Mutating a minibinder against a DUF3293 domain

The starting design is a 64-residue minibinder with three helices, modelled against a DUF3293 domain-containing protein from an Opitutae bacterium. All structures and binding outcomes here are computational estimates, and none has been measured.

Target sequence: MNREYFKTIFLIPKIPEFWPVEFAIITANNPMDVKLPDQENDLRNQKLFDKIRDKVFLNIVGSSPDRSHQEHSFALTCSIQEAIQIGEEFEQRAVFYVREGMLKLIECSSSKSQEMGSFEDRLLLG

Starting design: MSKKEKKVLKELRKIKKKYRKLKDEKDVKVEEISTNRWQDVFRVVKESGLSAKERRKIFRKVFR

A model of the two together, with the target as the first chain:
Amino acid sequence: MNREYFKTIFLIPKIPEFWPVEFAIITANNPMDVKLPDQENDLRNQKLFDKIRDKVFLNIVGSSPDRSHQEHSFALTCSIQEAIQIGEEFEQRAVFYVREGMLKLIECSSSKSQEMGSFEDRLLLG
Amino acid sequence: MSKKEKKVLKELRKIKKKYRKLKDEKDVKVEEISTNRWQDVFRVVKESGLSAKERRKIFRKVFR
């Protein structure tokens, strides 16, 4: 798994007081880690938004620690299997999943997961 | 289904209907709707007194 995934922080303009027991964080940006122009990534994320617009979701940004690389993403309550299915549909190498405050990275092709520690410790205003 | 579960189910369906109506209104900001819905839903779920398994079951009945 690319080491950059394990450094990810999450940026949100206003931190919600209430969170589900489990949820996924998924983007349509940069399929298979191939960097695309912003306009193309926006179109891809628009398609993901259209798929989930009637679900309960939250806008959130996955970011490098220095904030130089940012991917607009969506937090949504779903099963791990649903998260993998959405990630695969949008050609993502991996998705993030949070259960009881503990963050993990799930590789879509294998369903293998790796623990990343506390989600709250990676959650910043921005 | 328990009395608690039925109450939460009713409240979640009410929230779903509220925000469906708000999406149809002119000049409504989509980001504000999603954030407020997230807050309302997960406040009800957290305050329900239901187990994690029961919360997942009820949530899926409404927002599947």
């Amino acid at each position: 798994m690319n080491r950059e995934y394990f450094k990810t922080i999450f940026l949100i303009p206003k931190i919600p007081e209430f969170w589900p027991v489990e949820f996924a964080i998924i983007t349509a940006n940069n399929p298979m880690d191939v960097k695309l122009p912003d306009q193309e990534n926006d179109l891809r994320n628009q398609k993901l938004f259209d798929k989930i617009r009637d679900k309960v979701f939250l806008n959130i940004v996955g970011s490098s620690p220095d904030r130089s690389h940012q991917e607009h993403s969506f937090a949504l309550t779903c099963s791990i299997q649903e998260a993998i299915q959405i990630g695969e549909e949008f050609e993502q190498r991996a998705v993030f999943y949070v259960r009881e405050g503990m963050l993990k990275l799930i590789e879509c092709s294998s369903s293998k997961s790796q623990e990343m520690g506390s989600f709250e410790d990676r959650l910043l205003l921005g | 289904m328990s009395k608690k579960e039925k109450k939460v189910l009713k409240e979640l369906r009410k929230i779903k209907k509220k925000y469906r109506k708000l999406k149809d209104e002119k000049d409504v900001k989509v980001e504000e709707i999603s954030t407020n819905r997230w807050q309302d839903v997960f406040r009800v779920v957290k305050e329900s007194g239901l187990s994690a398994k029961e919360r997942r079951k009820i949530f899926r009945k409404v927002f599947r």

The binder's second helix lies across the target's loop from Pro16 to Pro20 and its stretch from Lys55 to Leu58. Binder Trp38 reaches both, with Ser34 and Thr35 on one side of it along the helix and Gln39, Phe42 and Arg43 on the other. From the first helix, Lys23 forms a salt bridge with target Asp54. From the third, Phe59 and Phe63 rest against target Val56.

Note on Gln39Trp: predicted binding goes down sharply. In the starting design, this second-helix glutamine lies against target Pro16 and Phe18 and hydrogen bonds to the backbone of Glu17. With tryptophan, the complex cannot be placed reliably, so there are no new contacts to read. A bulky, rigid ring may be unable to fit against the loop and reproduce the amide's hydrogen bond. The starting design remains the working design.

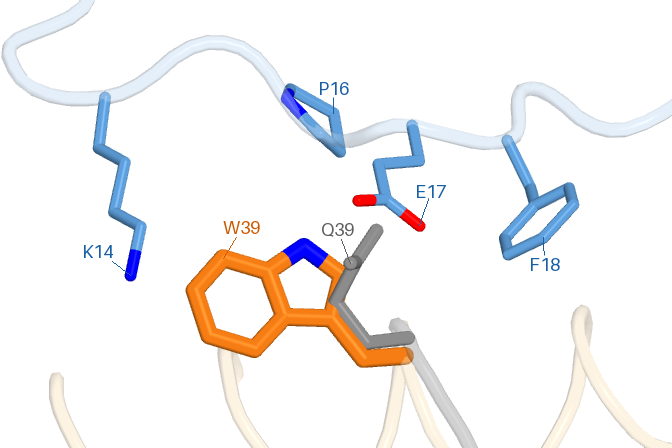
Gln39Trp near target Lys14, Pro16, Glu17 and Phe18, with the old side chain in gray, the new one in orange and target residues in blue. These views use one predicted model apiece and draw its polar contacts as dashes; the discussion ignores those that don't recur across predictions.

Bearing the Ser34Ala substitution, the binder is predicted to bind the target more strongly. Both side chains sit against target Phe57, so the partner is unchanged. Alanine favors a helix more than serine does and presents a methyl group to the aromatic ring without a hydroxyl to bury, and either property could account for the gain. Ala34 enters the working design.

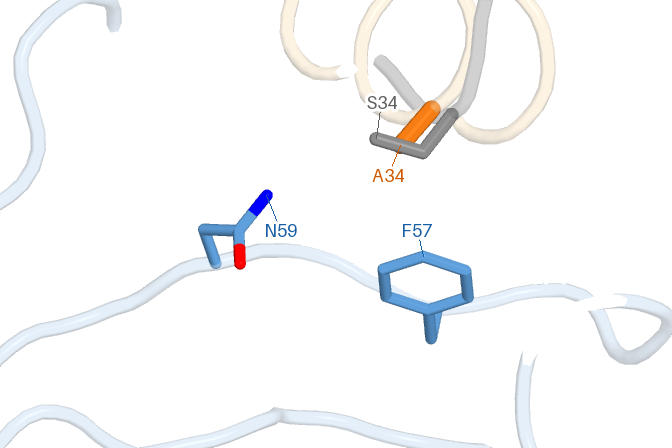
Ser34Ala beside target Phe57 and Asn59.

For the binder in complex with the target, Phe42Met is predicted to reduce affinity greatly. The phenylalanine, a turn beyond Trp38, fits among target Phe18, Trp19, Pro20, Val56 and Thr77. The methionine variant yields no trustworthy binding arrangement. Methionine is also hydrophobic, so the loss suggests that this site depends on the breadth and rigidity of the ring. Phe42 stays.

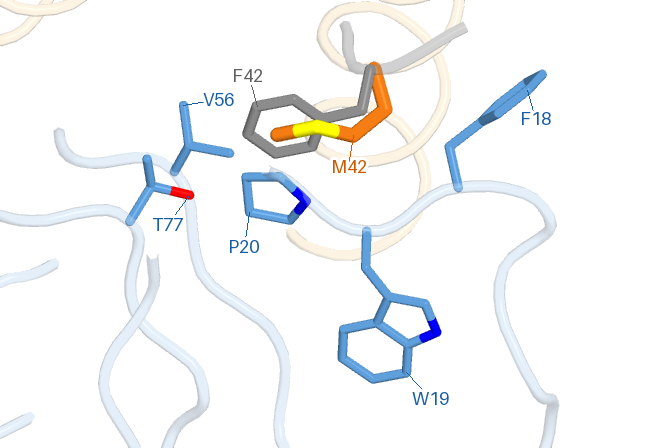
Phe42Met among target Phe18, Trp19, Pro20, Val56 and Thr77.

Lys26Gly in the binder leaves predicted binding to the target about as it is. The position is in the loop between the first two helices, and neither residue makes a lasting contact with the target. A loop away from the interface can often absorb glycine's flexibility. The mutation is not carried forward.

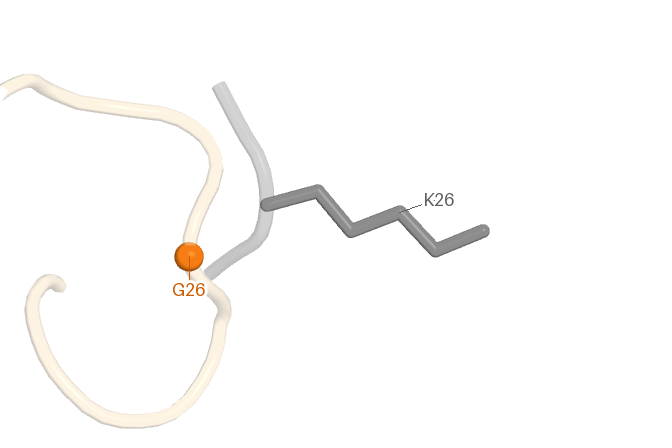
Lys26Gly, with no target residue near enough to be drawn.

The Arg43Met form of the binder is expected to grip the target much less tightly. Methionine still lies against target Phe18, as arginine does. Elsewhere, binder Phe42 loses touch with target Phe18 and Trp19 and the Lys23 salt bridge to target Asp54 disappears, while binder Arg64 gains a backbone hydrogen bond to target Lys55. Arginine's flat, charged tip may suit the aromatic ring and help seat the helix, though the local contact alone does not explain the drop. Arg43 is retained.

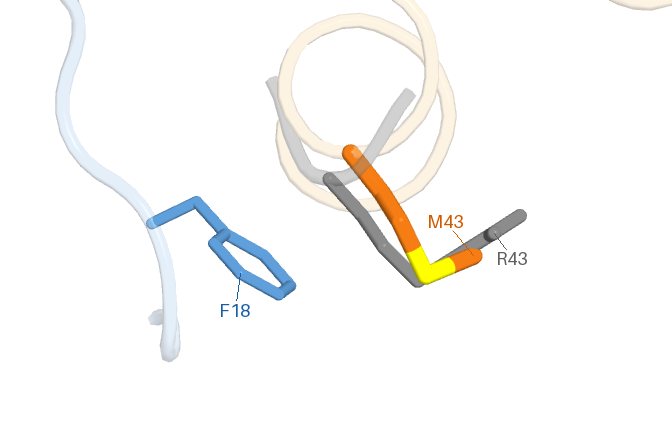
Arg43Met next to target Phe18.

The predicted grip of the Lys23Met variant on the target tightens greatly. This first-helix position gives up its salt bridge with target Asp54. In exchange, the methionine settles against target Phe57 and its backbone hydrogen bonds to target Arg53. Binder Asp24 now forms a salt bridge with that arginine, and binder Arg37 hydrogen bonds to its backbone, although Phe42 loses contact with target Trp19. A flexible nonpolar chain on Phe57, with new polar contacts around it, appears to be worth more than the original charge pair. Met23 joins Ala34 in the working design.

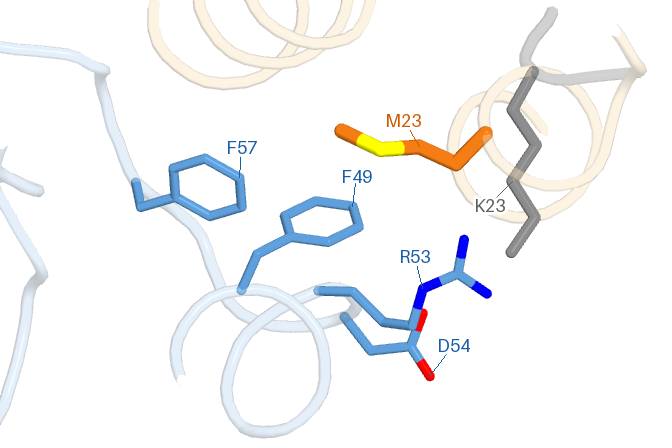
Lys23Met among target Phe49, Arg53, Asp54 and Phe57.

Note on Phe59Glu: predicted binding stays roughly put. The third-helix phenylalanine covers target Val56 and Thr77, whereas glutamate lies against target Pro20 and Val21 and hydrogen bonds to the Val21 backbone. Other contacts rearrange too: binder Phe63 leaves target Val56 and binder Lys16 reaches it, while binder Phe42 and Arg56 pick up target Trp19 and Val21, respectively. The new contacts may offset the lost ones, which would explain why such a drastic chemical change matters so little. The working design keeps Phe59.

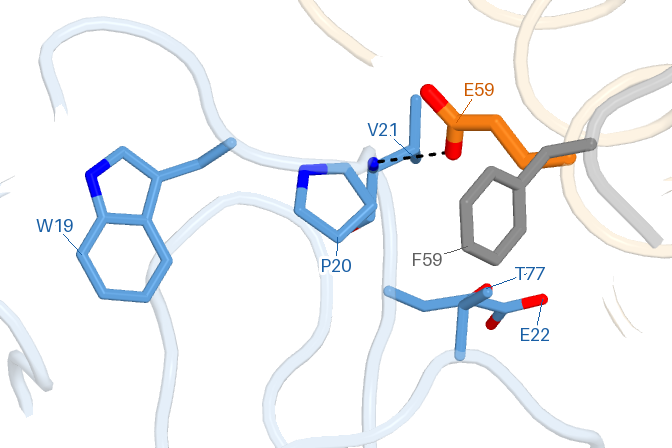
Phe59Glu near target Trp19, Pro20, Val21, Glu22 and Thr77, with the old binder laid onto the new pose.

Bearing the Lys16Tyr substitution, the binder is predicted to bind the target with essentially unchanged strength. Lysine at this first-helix position only grazes target Asp54, and tyrosine does the same. There is little interaction to lose, and the ring finds no surface to cover. Lys16 stays.

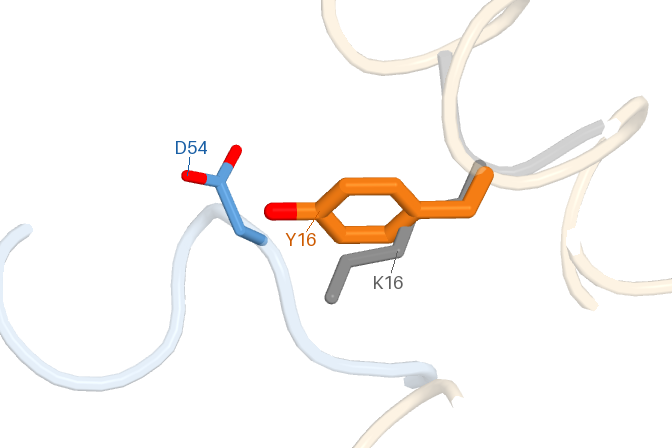
Lys16Tyr near target Asp54.

For the binder in complex with the target, Phe42Met, now made alongside Met23, is predicted to reduce affinity. Methionine keeps the contacts with target Phe18 and Pro20 but does not reach Val56 or Thr77. Its neighbors also lose ground, with binder Trp38 parting from target Pro16 and Ala75, and binder Arg43 from target Phe18. This suggests that the phenyl ring spans the two sides of the site and steadies the packing around it. Phe42 is again retained.

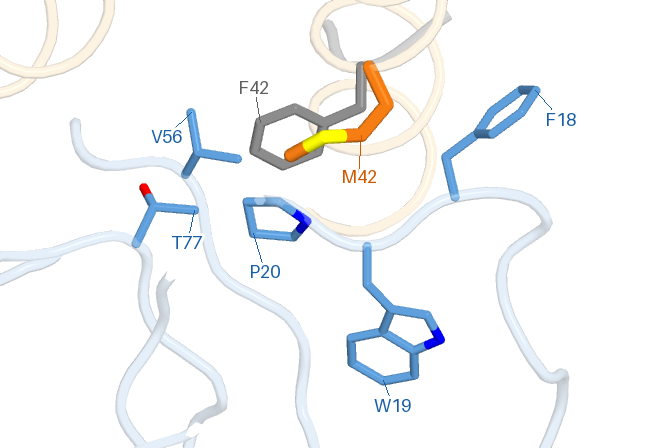
Phe42Met in the Met23 design, with target Phe18, Trp19, Pro20, Val56 and Thr77.

Ala34Gly in the binder greatly weakens predicted binding to the target. Alanine's methyl group rests on target Phe57, while glycine only skims Phe57 and Leu58. Farther along the helix, binder Phe42 loses target Phe18. Glycine probably both leaves a gap and loosens the helix. Alanine's advantage over serine therefore seems to involve more than small size, and Ala34 stays.

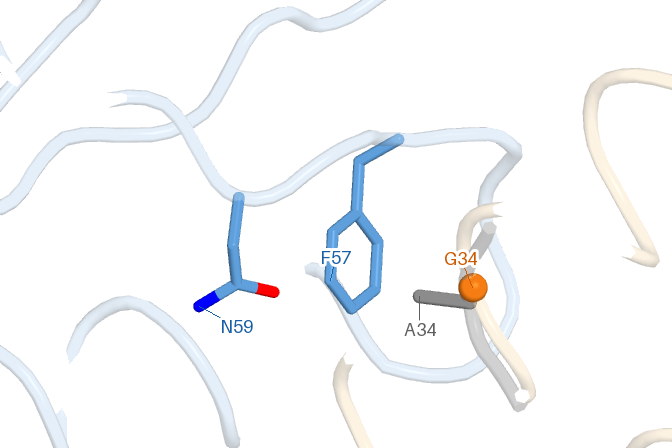
Ala34Gly beside target Phe57 and Asn59.

The Met23Tyr form of the binder is expected to grip the target far less tightly. Tyrosine preserves the contact with target Phe57 and the backbone hydrogen bond to target Arg53, and it also reaches target Phe49. These contacts do not explain the loss. One possibility is that a stiff ring with a polar tip fits this corner less comfortably than a pliable methionine. The working design keeps Met23.

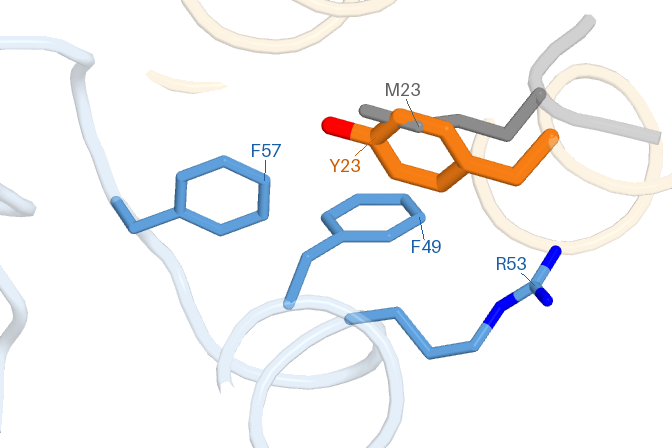
Met23Tyr among target Phe49, Arg53 and Phe57.

The predicted grip of the Arg20Asn variant on the target neither tightens nor loosens appreciably. This first-helix arginine forms a salt bridge with target Asp54, which the shorter, neutral asparagine hardly reaches. The bridge seems to contribute little, as is common for charge pairs that compete with water. The mutation is not adopted.

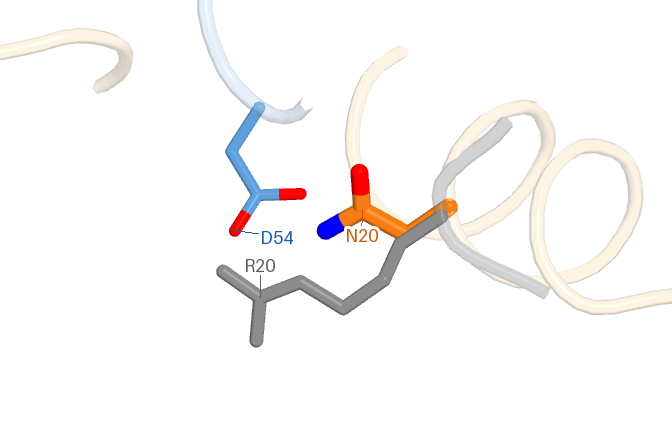
Arg20Asn near target Asp54.

Note on Phe42Val: predicted binding goes down steeply. Valine touches target Phe18, Trp19 and Pro20 but, like methionine, misses Val56 and Thr77. Binder Trp38 again loses target Pro16, and a new hydrogen bond from binder Glu31 to target Asn59 does not compensate. Valine is short and less suited to a helix, and the shared pattern with methionine points to a need to fill the whole width of this site. Phe42 stays.

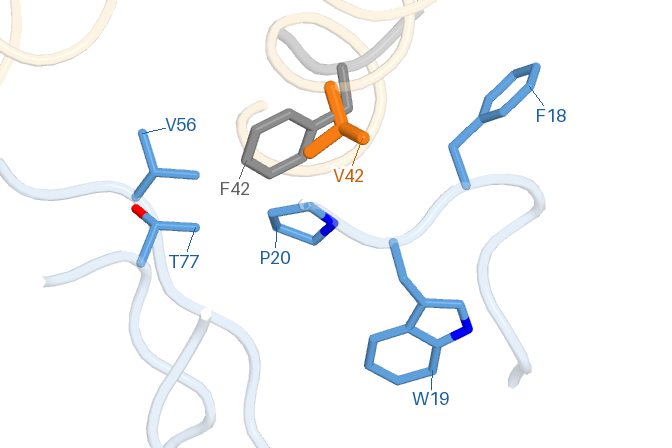
Phe42Val among target Phe18, Trp19, Pro20, Val56 and Thr77.

Bearing the Thr35Phe substitution, the binder is predicted to bind the target more strongly. Threonine, on the second helix, touches only target Leu58. Phenylalanine keeps that contact and extends over target Lys14, Ile15 and Pro16, while binder Gln39 regains its hydrogen bond to the target Glu17 backbone. The ring appears to cover a largely nonpolar surface that threonine is too short to reach. Phe35 joins Met23 and Ala34 in the working design.

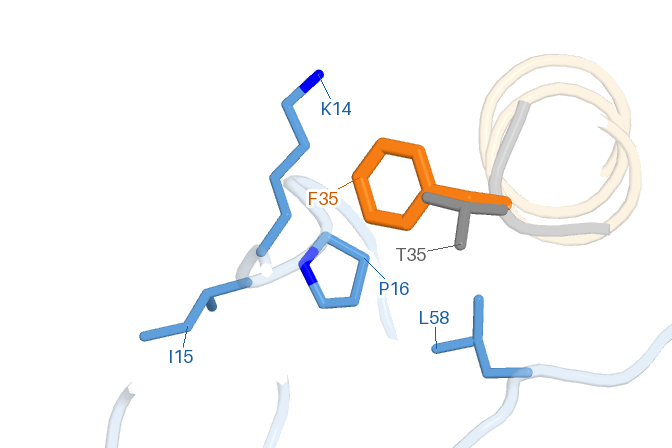
Thr35Phe against target Lys14, Ile15, Pro16 and Leu58.

For the binder in complex with the target, Ala52Asp is predicted to be about neutral for affinity. Alanine at this third-helix position has no persistent target contact. Aspartate brings a negative charge near target Glu100, and binder Arg56 comes near the similarly positive target Arg99. Neither pairing carries a clear cost, perhaps because water screens charges at the edge of the interface. Ala52 is retained.

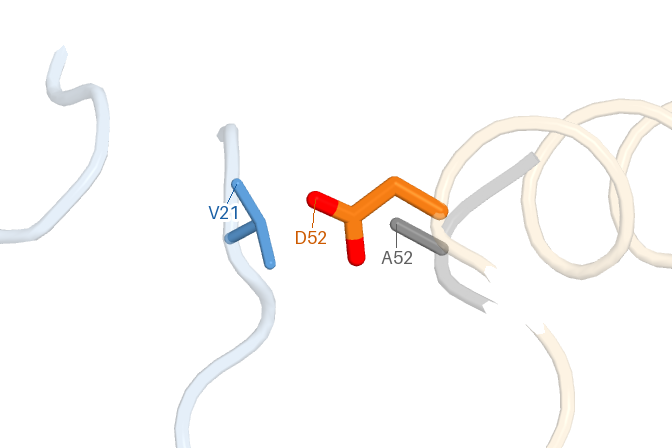
Ala52Asp near target Val21.

Phe63Tyr in the binder leaves predicted binding to the target much as it is. Both rings, near the end of the third helix, lie against target Val56. The added hydroxyl finds no evident partner and does not seem to disturb the packing. The working design keeps Phe63.

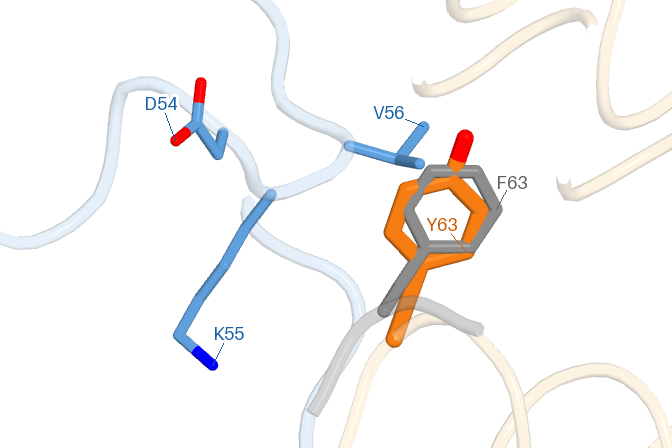
Phe63Tyr beside target Asp54, Lys55 and Val56.

The Glu31Ala form of the binder is expected to grip the target about as tightly. Glutamate and alanine at this second-helix position both touch target Asn59. The carboxylate therefore seems dispensable, with the part of the residue nearest the backbone enough to make the contact. The mutation is not carried forward.

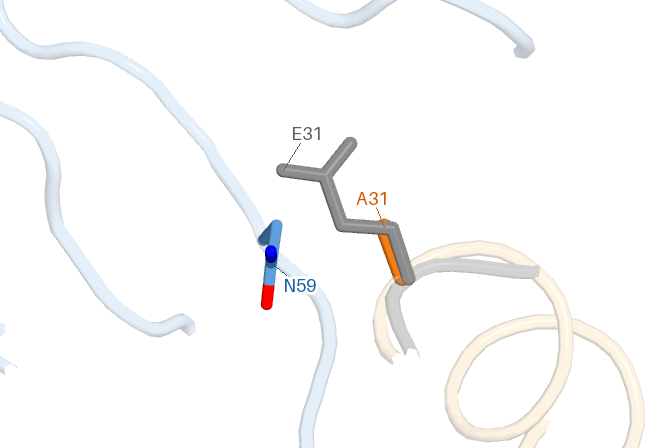
Glu31Ala next to target Asn59.

The best design overall is the starting design with Lys23Met + Ser34Ala + Thr35Phe. Its interface is modelled with confidence, and it is predicted to bind far better than the start.

Final design: MSKKEKKVLKELRKIKKKYRKLMDEKDVKVEEIAFNRWQDVFRVVKESGLSAKERRKIFRKVFR

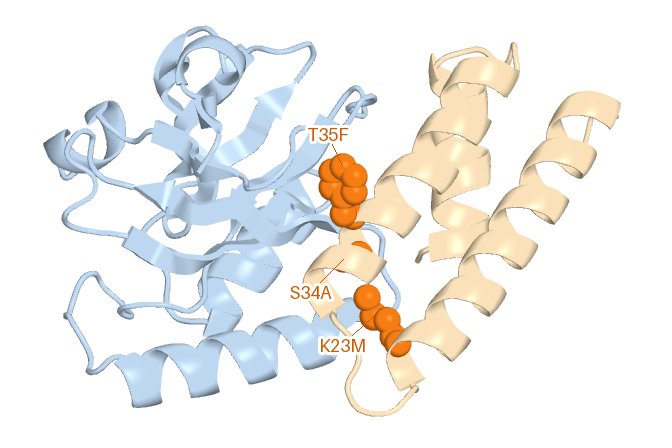
The whole final complex, with the target in pale blue, the binder in pale orange and the side chains that differ from the start as orange spheres.

The predictions favor a binder whose second helix lays aromatic side chains between the target's Pro16 to Pro20 loop and its Val56 to Leu58 stretch. Binder Trp38 is central to that packing, although no variant tests it. Position 42 favors phenylalanine, which spans from target Phe18 and Pro20 to Val56 and Thr77, and position 35 benefits from a ring that reaches from target Leu58 to Lys14, Ile15 and Pro16. Target Phe57 is best served by a small, helix-friendly alanine at binder position 34 and a flexible methionine at 23. Around this core, the predictions favor keeping binder Gln39 for the target Glu17 backbone and binder Arg43 against target Phe18, while binder Asp24 and Arg37 supply polar contacts to target Arg53.

The changes to avoid, by the same predictions, are methionine or valine at binder position 42, glycine at 34, tyrosine at 23, tryptophan at 39 and methionine at 43. Binder positions 16, 20, 26, 31, 52, 59 and 63 each tolerate the one substitution tried, and salt bridges to target Asp54 appear expendable. Modelled binding to this target depends mainly on side chains that match the shape of its nonpolar surface, and extra hydrophobic bulk is no guarantee of a gain.